Side-chain replacements in a minibinder designed against a DUF2069 protein

A tryptophan stood out among the leucines and phenylalanines along one helical stretch of the target, a DUF2069 domain-containing protein from Vibrionaceae. The binder was a 73-residue design with two helices. All structures and binding effects below came from computation, not from measurement.

Target sequence: MPNSHAIDMAPTTKLWLRTAQIGHFALLAWVLLWHSVISPAAEINPWFLTIAWSVPLLFPIKGLLAQKPYTFAWANFILLLYFLHSLTLVYVDEGERALAIIELLITSITFISNTLYSRLRGRELGLKLKKLSEYKHEEEQRFGS

Starting binder: EDIKYYFFYYFKIIMKIDLKVQSKRIAKRFKKKAKKSGKGEKKKIKKKAKKIIAKLKKLQEILSRFFLKFFEF

Backbone model:
């Protein structure tokens, strides 16, 4: 059991954690599938675009699996770029609009889930620190000099 | 030095390359459509393709400027 003895997660917080994790990996899988199989580039090496869009999503994975709320918060800056990419393609009338809509939906759901998990879990961990501080203060009053 | 600046530059390059690939796909799709059409329709379809590619380039430029401003510039 590698996890610390943290405050138990509320069911709502756990829901957003799982949604955010699923959304991030779904976006990674979608990006891999889109640029390598569904619509590979013809004029350049298709693996270049596949790798280029995949690499930024790999950076937060370690923290996402460790359930660290700050990782979900900064991963949203990465997701903004995917949101902009998907929105651009959806707005422009071209043959890959359906693919862009799927990316936009996955990115949006993940962004919202990341934000909610980061806020809720950060609040839960803040309450744990507050309770430990109160306990330590009482101990010092009874036993300390 | 500034890791977010490095990510912005990385994404700017990748989006530019992706835009070029998308522009070629749009041109190819409309070229195929024009081949099936008559002479008058061919000119109309080509004009529409140029308009869509110009929209893509303009929107990409606006969003890149917005994103840079969001990242402190």
């Amino acid at each position: 059991m590698p996890n610390s003895h943290a405050i138990d997660m509320a069911p709502t917080t756990k829901l957003w954690l799982r949604t955010a994790q699923i959304g991030h990996f779904a976006l990674l899988a979608w990006v891999l599938l889109w640029h390598s199989v569904i619509s590979p580039a013809a004029e350049i090496n298709p693996w270049f675009l596949t790798i280029a869009w995949s690499v930024p999503l790999l950076f937060p994975i370690k923290g996402l699996l460790a359930q660290k709320p700050y990782t979900f918060a900064w991963a949203n800056f990465i997701l903004l770029l995917y949101f902009l990419h998907s929105l651009t393609l959806v707005y422009v009338d071209e043959g890959e609009r359906a693919l862009a809509i799927i990316e936009l939906l996955i990115t949006s759901i993940t962004f919202i889930s990341n934000t909610l998990y980061s806020r809720l879990r950060g609040r839960e961990l803040g309450l744990k620190l507050k309770k430990l501080s109160e306990y330590k203060h009482e101990e010092e009053q009874r036993f300390g000099s | 030095e500034d890791i977010k600046y490095y990510f912005f530059y990385y994404f700017k390059i990748i989006m530019k390359i992706d835009l070029k690939v998308q522009s070629k796909r749009i041109a190819k799709r409309f070229k195929k459509k024009a081949k099936k059409s008559g002479k008058g329709e061919k000119k109309k379809i080509k004009k529409k393709a140029k308009k869509i590619i110009a929209k893509l380039k303009k929107l990409q430029e606006i969003l890149s400027r917005f994103f840079l401003k969001f990242f402190e510039f």

Each mutant was made from the baseline, the best design up to that point, and compared with it. Replacements always refer to the binder. The starting design, which the modelling could not place on the target with confidence, was the first baseline.

(1) D18T+L56Y+L59N produced no departure from the baseline in predicted affinity. The replacements removed a charge from helix 1 and exchanged two leucines of helix 2 for more polar residues. The binder's position remained uncertain, so no contacts could be assigned, and the baseline was kept.

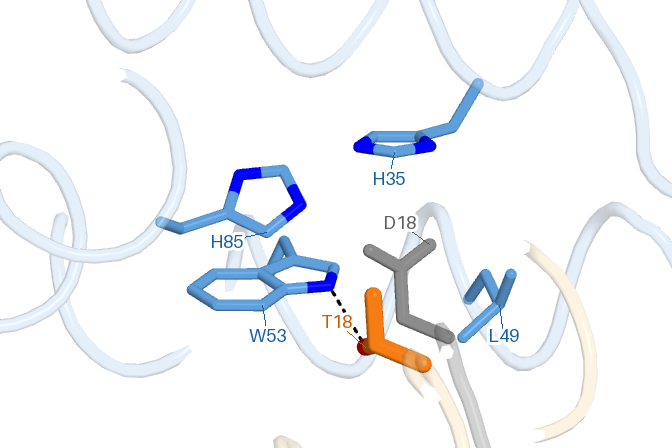
D18T is shown with target H35, L49, W53 and H85, with the old side chain in gray, the new one in orange and target residues in blue. Here and below, any dashes link polar atoms that lie close in one sampled model; some don't hold up in repeat predictions, and the text doesn't count them.

(2) Following R29F+F70I, the modelled complex was less stable. Helix 1 traded a positive charge for an aromatic ring, while helix 2 lost a ring. Neither design had a reliable placement to explain the decline, and the mutant was dropped.

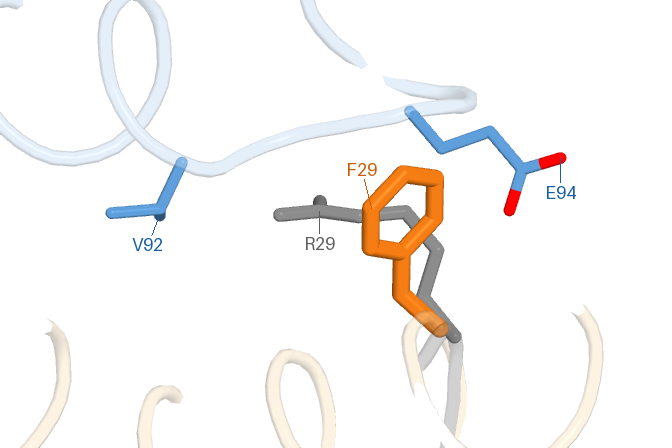
R29F is shown with target V92 and E94, with the old binder laid onto the new pose.

(3) Applied to the baseline, F71I was computed to be binding-neutral. A branched aliphatic side chain replaced a ring near the end of helix 2, but no dependable interface emerged. The baseline stood.

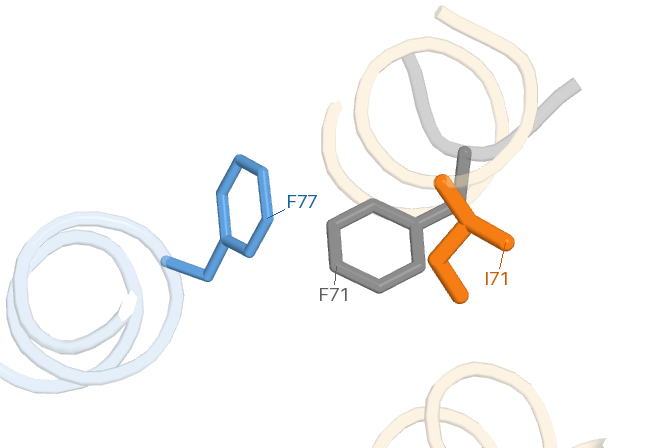
F71I is shown with target F77.

(4) K24R was evaluated for its effect on binding, and the prediction was neutral. This conservative helix 1 replacement preserved the positive charge and left the binding mode unresolved. It was not retained.

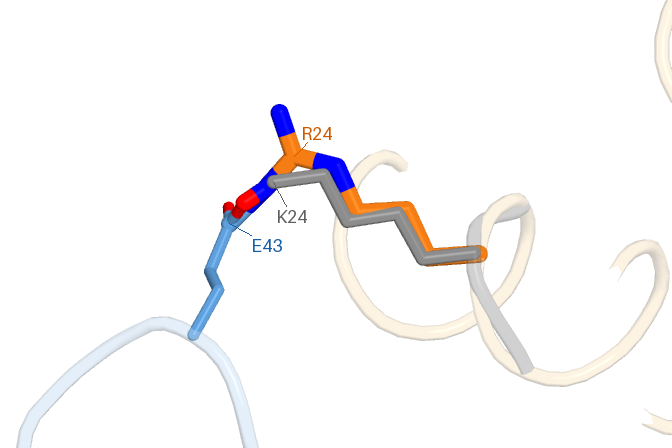
K24R is shown with target E43.

(5) The F7L+D18E+L56V mutant was judged equivalent to the baseline in predicted binding. It had smaller hydrophobic residues in both helices and a longer acidic one in helix 1. The binder still lacked a defined position, and none of the replacements was kept.

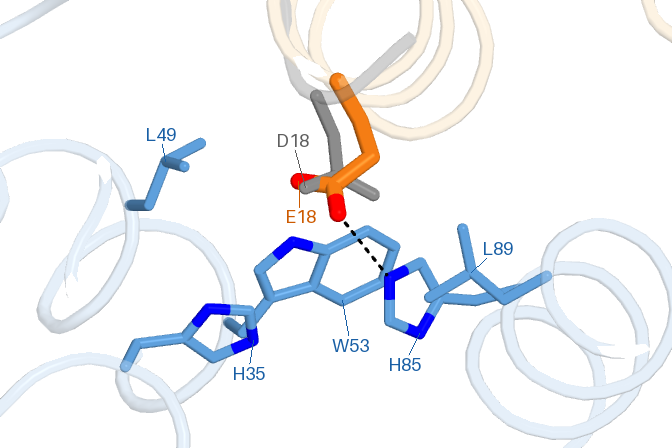
D18E is shown with target H35, L49, W53, H85 and L89.

(6) For L63F+F67I, predicted binding remained about the same. The pair in effect moved an aromatic ring one turn back along helix 2. With no trustworthy pose, the result said little about either position, and the baseline was unchanged.

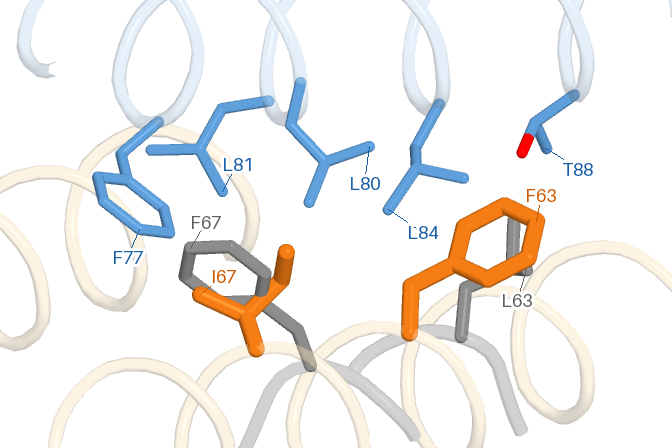
F67I and L63F are shown with target F77, L80, L81, L84 and T88.

(7) I52K+L59I+Q60H improved on the baseline in predicted affinity, and the binder now adopted a defined pose. Along helix 2, K52 rested against target V92, I59 against target Y91, and H60 grazed target L84 and T88. The lysine may have suited a spot beside the target's acidic loop, since its chain can cover a valine while its tip stays charged. No single replacement could be credited, and all three entered the baseline.

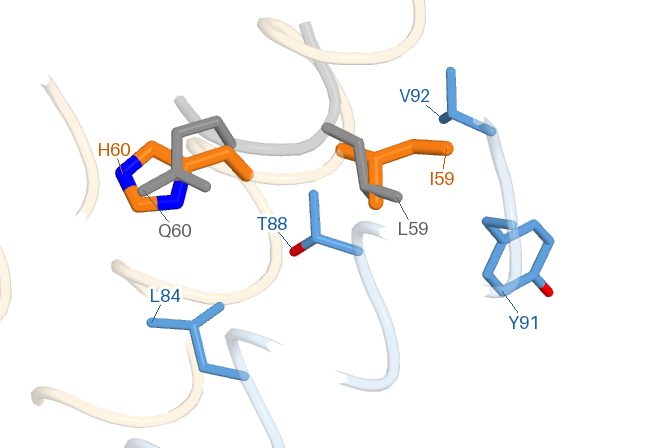
L59I and Q60H are shown with target L84, T88, Y91 and V92.

(8) Following E1S+I14M, the modelled complex was more stable. Residue 1, in the terminal loop, had no persistent target contact in either form. In helix 1, I14 had lain against target F48, A52 and W53; M14 gave up F48 and reached L81. Binder F11 also gained target L80, and H60 settled onto target T88. The flexible methionine plausibly bridged the target helices bearing W53 and L81, although its effect was not isolated. This mutant became the baseline.

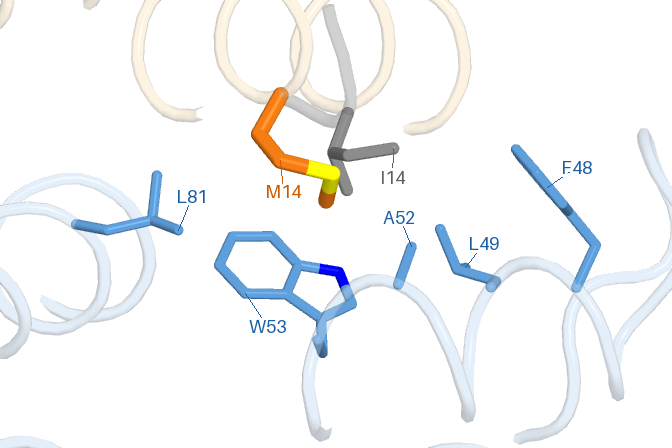
I14M is shown with target F48, L49, A52, W53 and L81.

(9) Applied to the baseline, F7L strongly favored predicted binding and was carried forward. F7, in helix 1, had contacted target P56, F77, I78 and L81, whereas L7 lay against W74 and I78. Binder M15 lost target L84. The gain thus came with a narrower set of contacts, perhaps because the smaller leucine let the helix seat better. The same replacement had shown no benefit in mutant 5, with different companions and no defined pose.

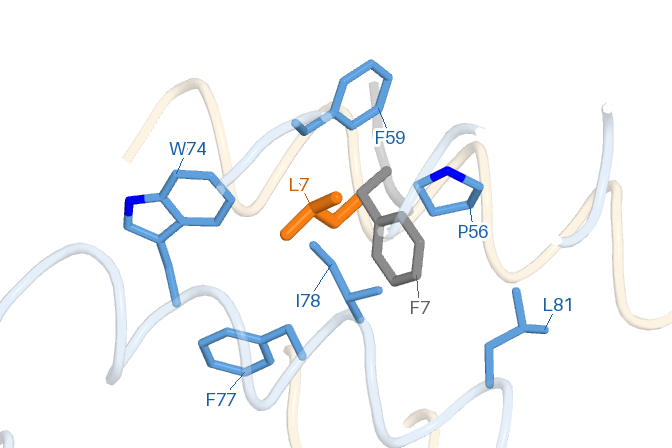
F7L is shown with target P56, F59, W74, F77, I78 and L81.

(10) M14L+K55I+F67I was evaluated next, and the predicted effect on binding was unfavorable. L14 kept target A52 and W53 but no longer reached L81. In helix 2, residue 55 exchanged a marginal contact with target Y91 for one with V92, and I67 kept target L80 and L84 but lost the F83 and L87 that the ring had covered. Binder Y10 gained target A52 and V55, F11 moved from target L80 and L84 to F77, and K4 left F77. Reduced reach at 14 and 67 was a plausible cause, and the baseline was kept.

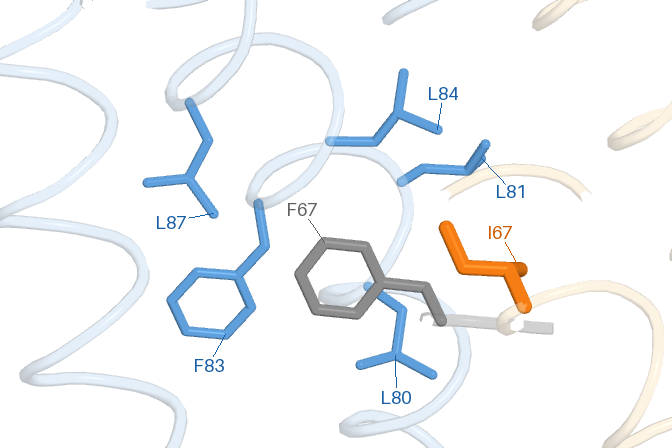
F67I is shown with target L80, L81, F83, L84 and L87.

(11) The L63F mutant was judged far worse than the baseline in predicted binding and was discarded. L63, in helix 2, had fitted against target L87 and T88, while the phenylalanine met L84 instead. Helix 1 gained contacts through Y10 and M15, but K4, F11 and V21 lost target F77, L84 and L49, respectively. The ring was probably too bulky for the leucine's place, a cost that may have been hidden in the poorly placed mutant 6.

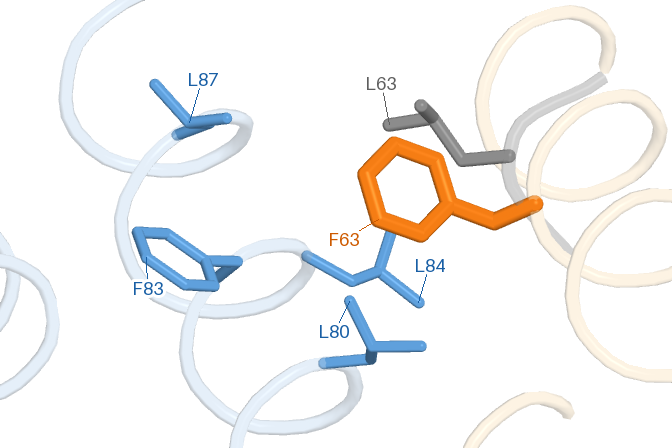
L63F is shown with target L80, F83, L84 and L87, with the old binder laid onto the new pose.

(12) For I3F, predicted binding deteriorated sharply. At the start of helix 1, I3 had leaned on target W74, but the ring contacted target F59 instead. Binder M15 and F70 gained contacts, while K4 lost target F77, V21 lost target I44, and R25 lost its salt bridge to target E43. Such distant losses suggested that the larger residue had shifted the whole helix. I3 was retained.

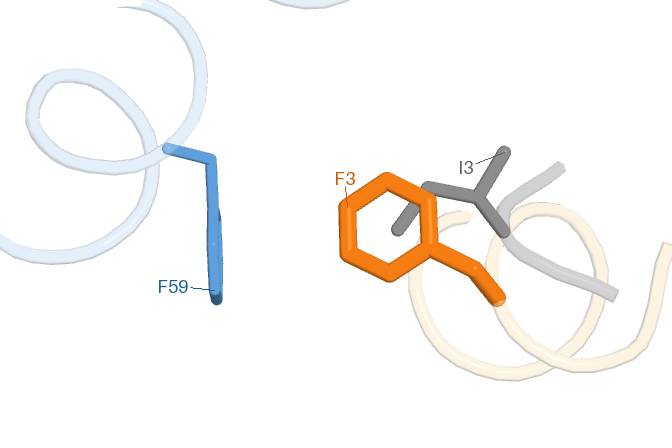
I3F is shown with target F59, with the old binder laid onto the new pose.

(13) F71M caused a large decline from the baseline in predicted affinity. Both side chains contacted target F77 and L80, so the local partners did not explain it. Binder M15 gained target L84, but K4, F11 and F67 lost target F77, L84 and L87, respectively. A rigid ring may have braced this end of helix 2 better than methionine, a role that could not show in mutant 3 without a defined pose. F71 was kept.

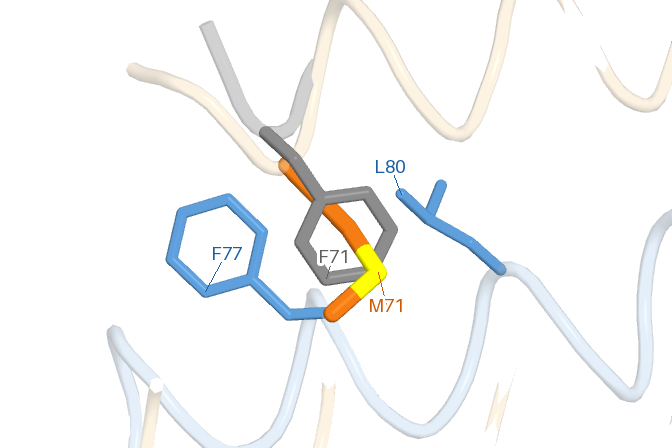
F71M is shown with target F77 and L80.

(14) Following D18G+K55R+I59L, the modelled complex was much less stable. D18 had rested on target W53, a contact that glycine could not make. R55 lost the light touch of K55 on target Y91, whereas L59 still met Y91 as I59 had. Glycine may have both uncovered the tryptophan and weakened helix 1, but the replacements were not separated. The baseline stood.

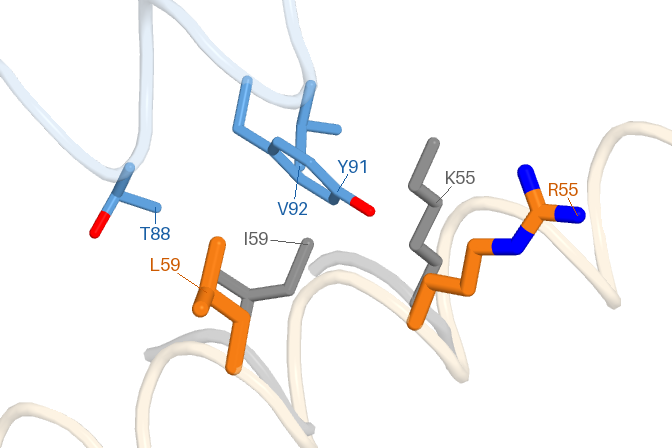
I59L and K55R are shown with target T88, Y91 and V92.

(15) Applied to the baseline, M14W+H60R strongly disfavored predicted binding. W14 kept target A52, W53 and L81 and added L49, while R60 kept target L84 but lost T88. Binder R25 gained hydrogen bonds to target S39, but I17 left target F48 and K4 left F77. The bulky indole may have crowded the interface, or the charged arginine may have suited the hydrophobic surface poorly. Neither was retained.

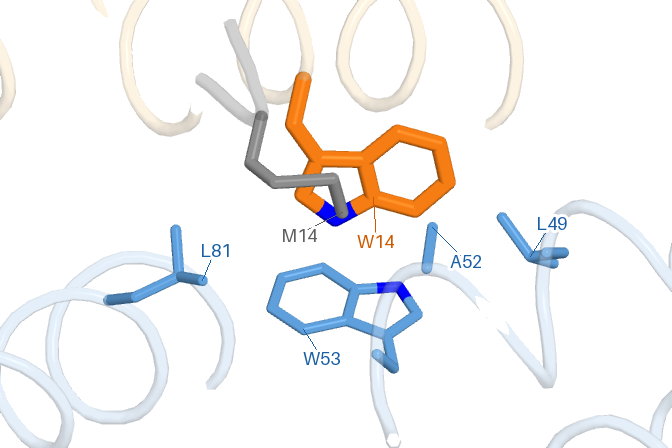
M14W is shown with target L49, A52, W53 and L81.

(16) R29K was evaluated alone, and the prediction for binding was favorable. R29, in helix 1, had formed a salt bridge with target D93. K29 instead lay along target E94 and hydrogen-bonded to its backbone. The slimmer lysine appeared to fit this acidic loop better while staying positive; the uncharged R29F had been part of the unfavorable mutant 2. K29 joined the baseline.

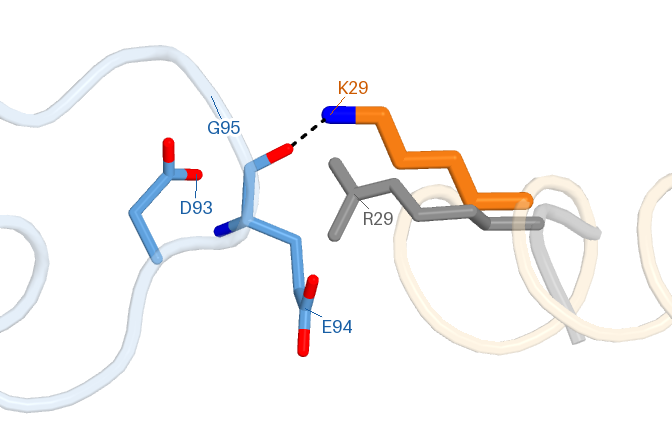
R29K is shown with target D93, E94 and G95.

(17) The I3M+F11I+F70H mutant was judged worse in predicted binding and was set aside. M3 kept target W74 and added F59. F11 had spanned target L80, L81 and L84, whereas I11 met only F77, and H70 lost the hold of F70 on target L80. Binder L7, Y10 and M15 gained contacts, while K4 and F67 lost target F77 and L87, respectively. Removing both phenylalanines from this leucine patch was a likely, though unisolated, cause.

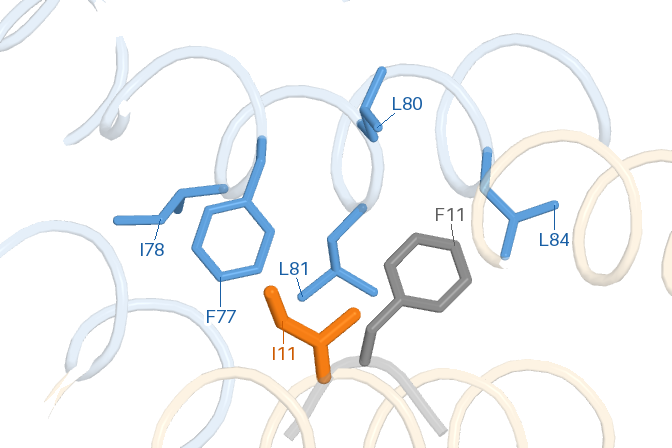
F11I is shown with target F77, I78, L80, L81 and L84.

(18) For Q22N+F70Q, predicted binding deteriorated markedly. Q22, in helix 1, had rested on target L89, which the shorter asparagine only brushed. Q70 still met target L80, but with a polar amide in place of a ring. Binder H60 lost target T88, while M15, R25 and K55 gained packing contacts. Either replacement could have weakened the hydrophobic fit, and the baseline was kept.

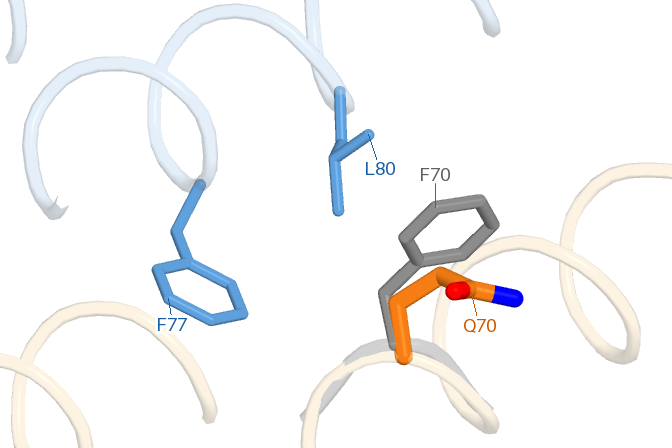
F70Q is shown with target F77 and L80.

The best design overall was mutant 16, which carried E1S+F7L+I14M+R29K+I52K+L59I+Q60H. Its predicted binding was far better than that of the start, and its interface was modelled with confidence.

Final binder: SDIKYYLFYYFKIMMKIDLKVQSKRIAKKFKKKAKKSGKGEKKKIKKKAKKKIAKLKKIHEILSRFFLKFFEF

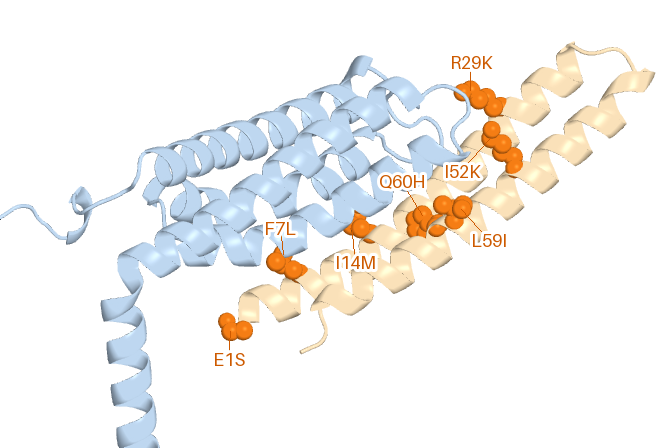
The whole final complex is shown with the target in pale blue, the binder in pale orange and the side chains that differ from the start as orange spheres.

The predictions favored a hydrophobic face fitted closely to the target's helices. Near target W74, they preferred the aliphatic binder residues I3 and L7 to phenylalanine, and L63 was likewise preferred against target L87. Rings were favored over the target patch from F77 to L87, covered by binder F11, F67, F70 and F71, although only F71 was tested alone. Binder M14 linked target W53 to L81, D18 and Q22 rested on target W53 and L89, and I59 and H60 covered target Y91, V92, L84 and T88; support for these came from combined replacements.

At the acidic loops, the predictions favored positive side chains: binder R25 paired with target E43 and E96, K52 paired with E94, and K29 bonded to the E94 backbone. They argued against phenylalanine at binder positions 3, 7 and 63 and methionine at 71. With less certainty, they also argued against shorter or much bulkier residues at 14, glycine at 18, and smaller or polar substitutes for the rings at 11, 67 and 70.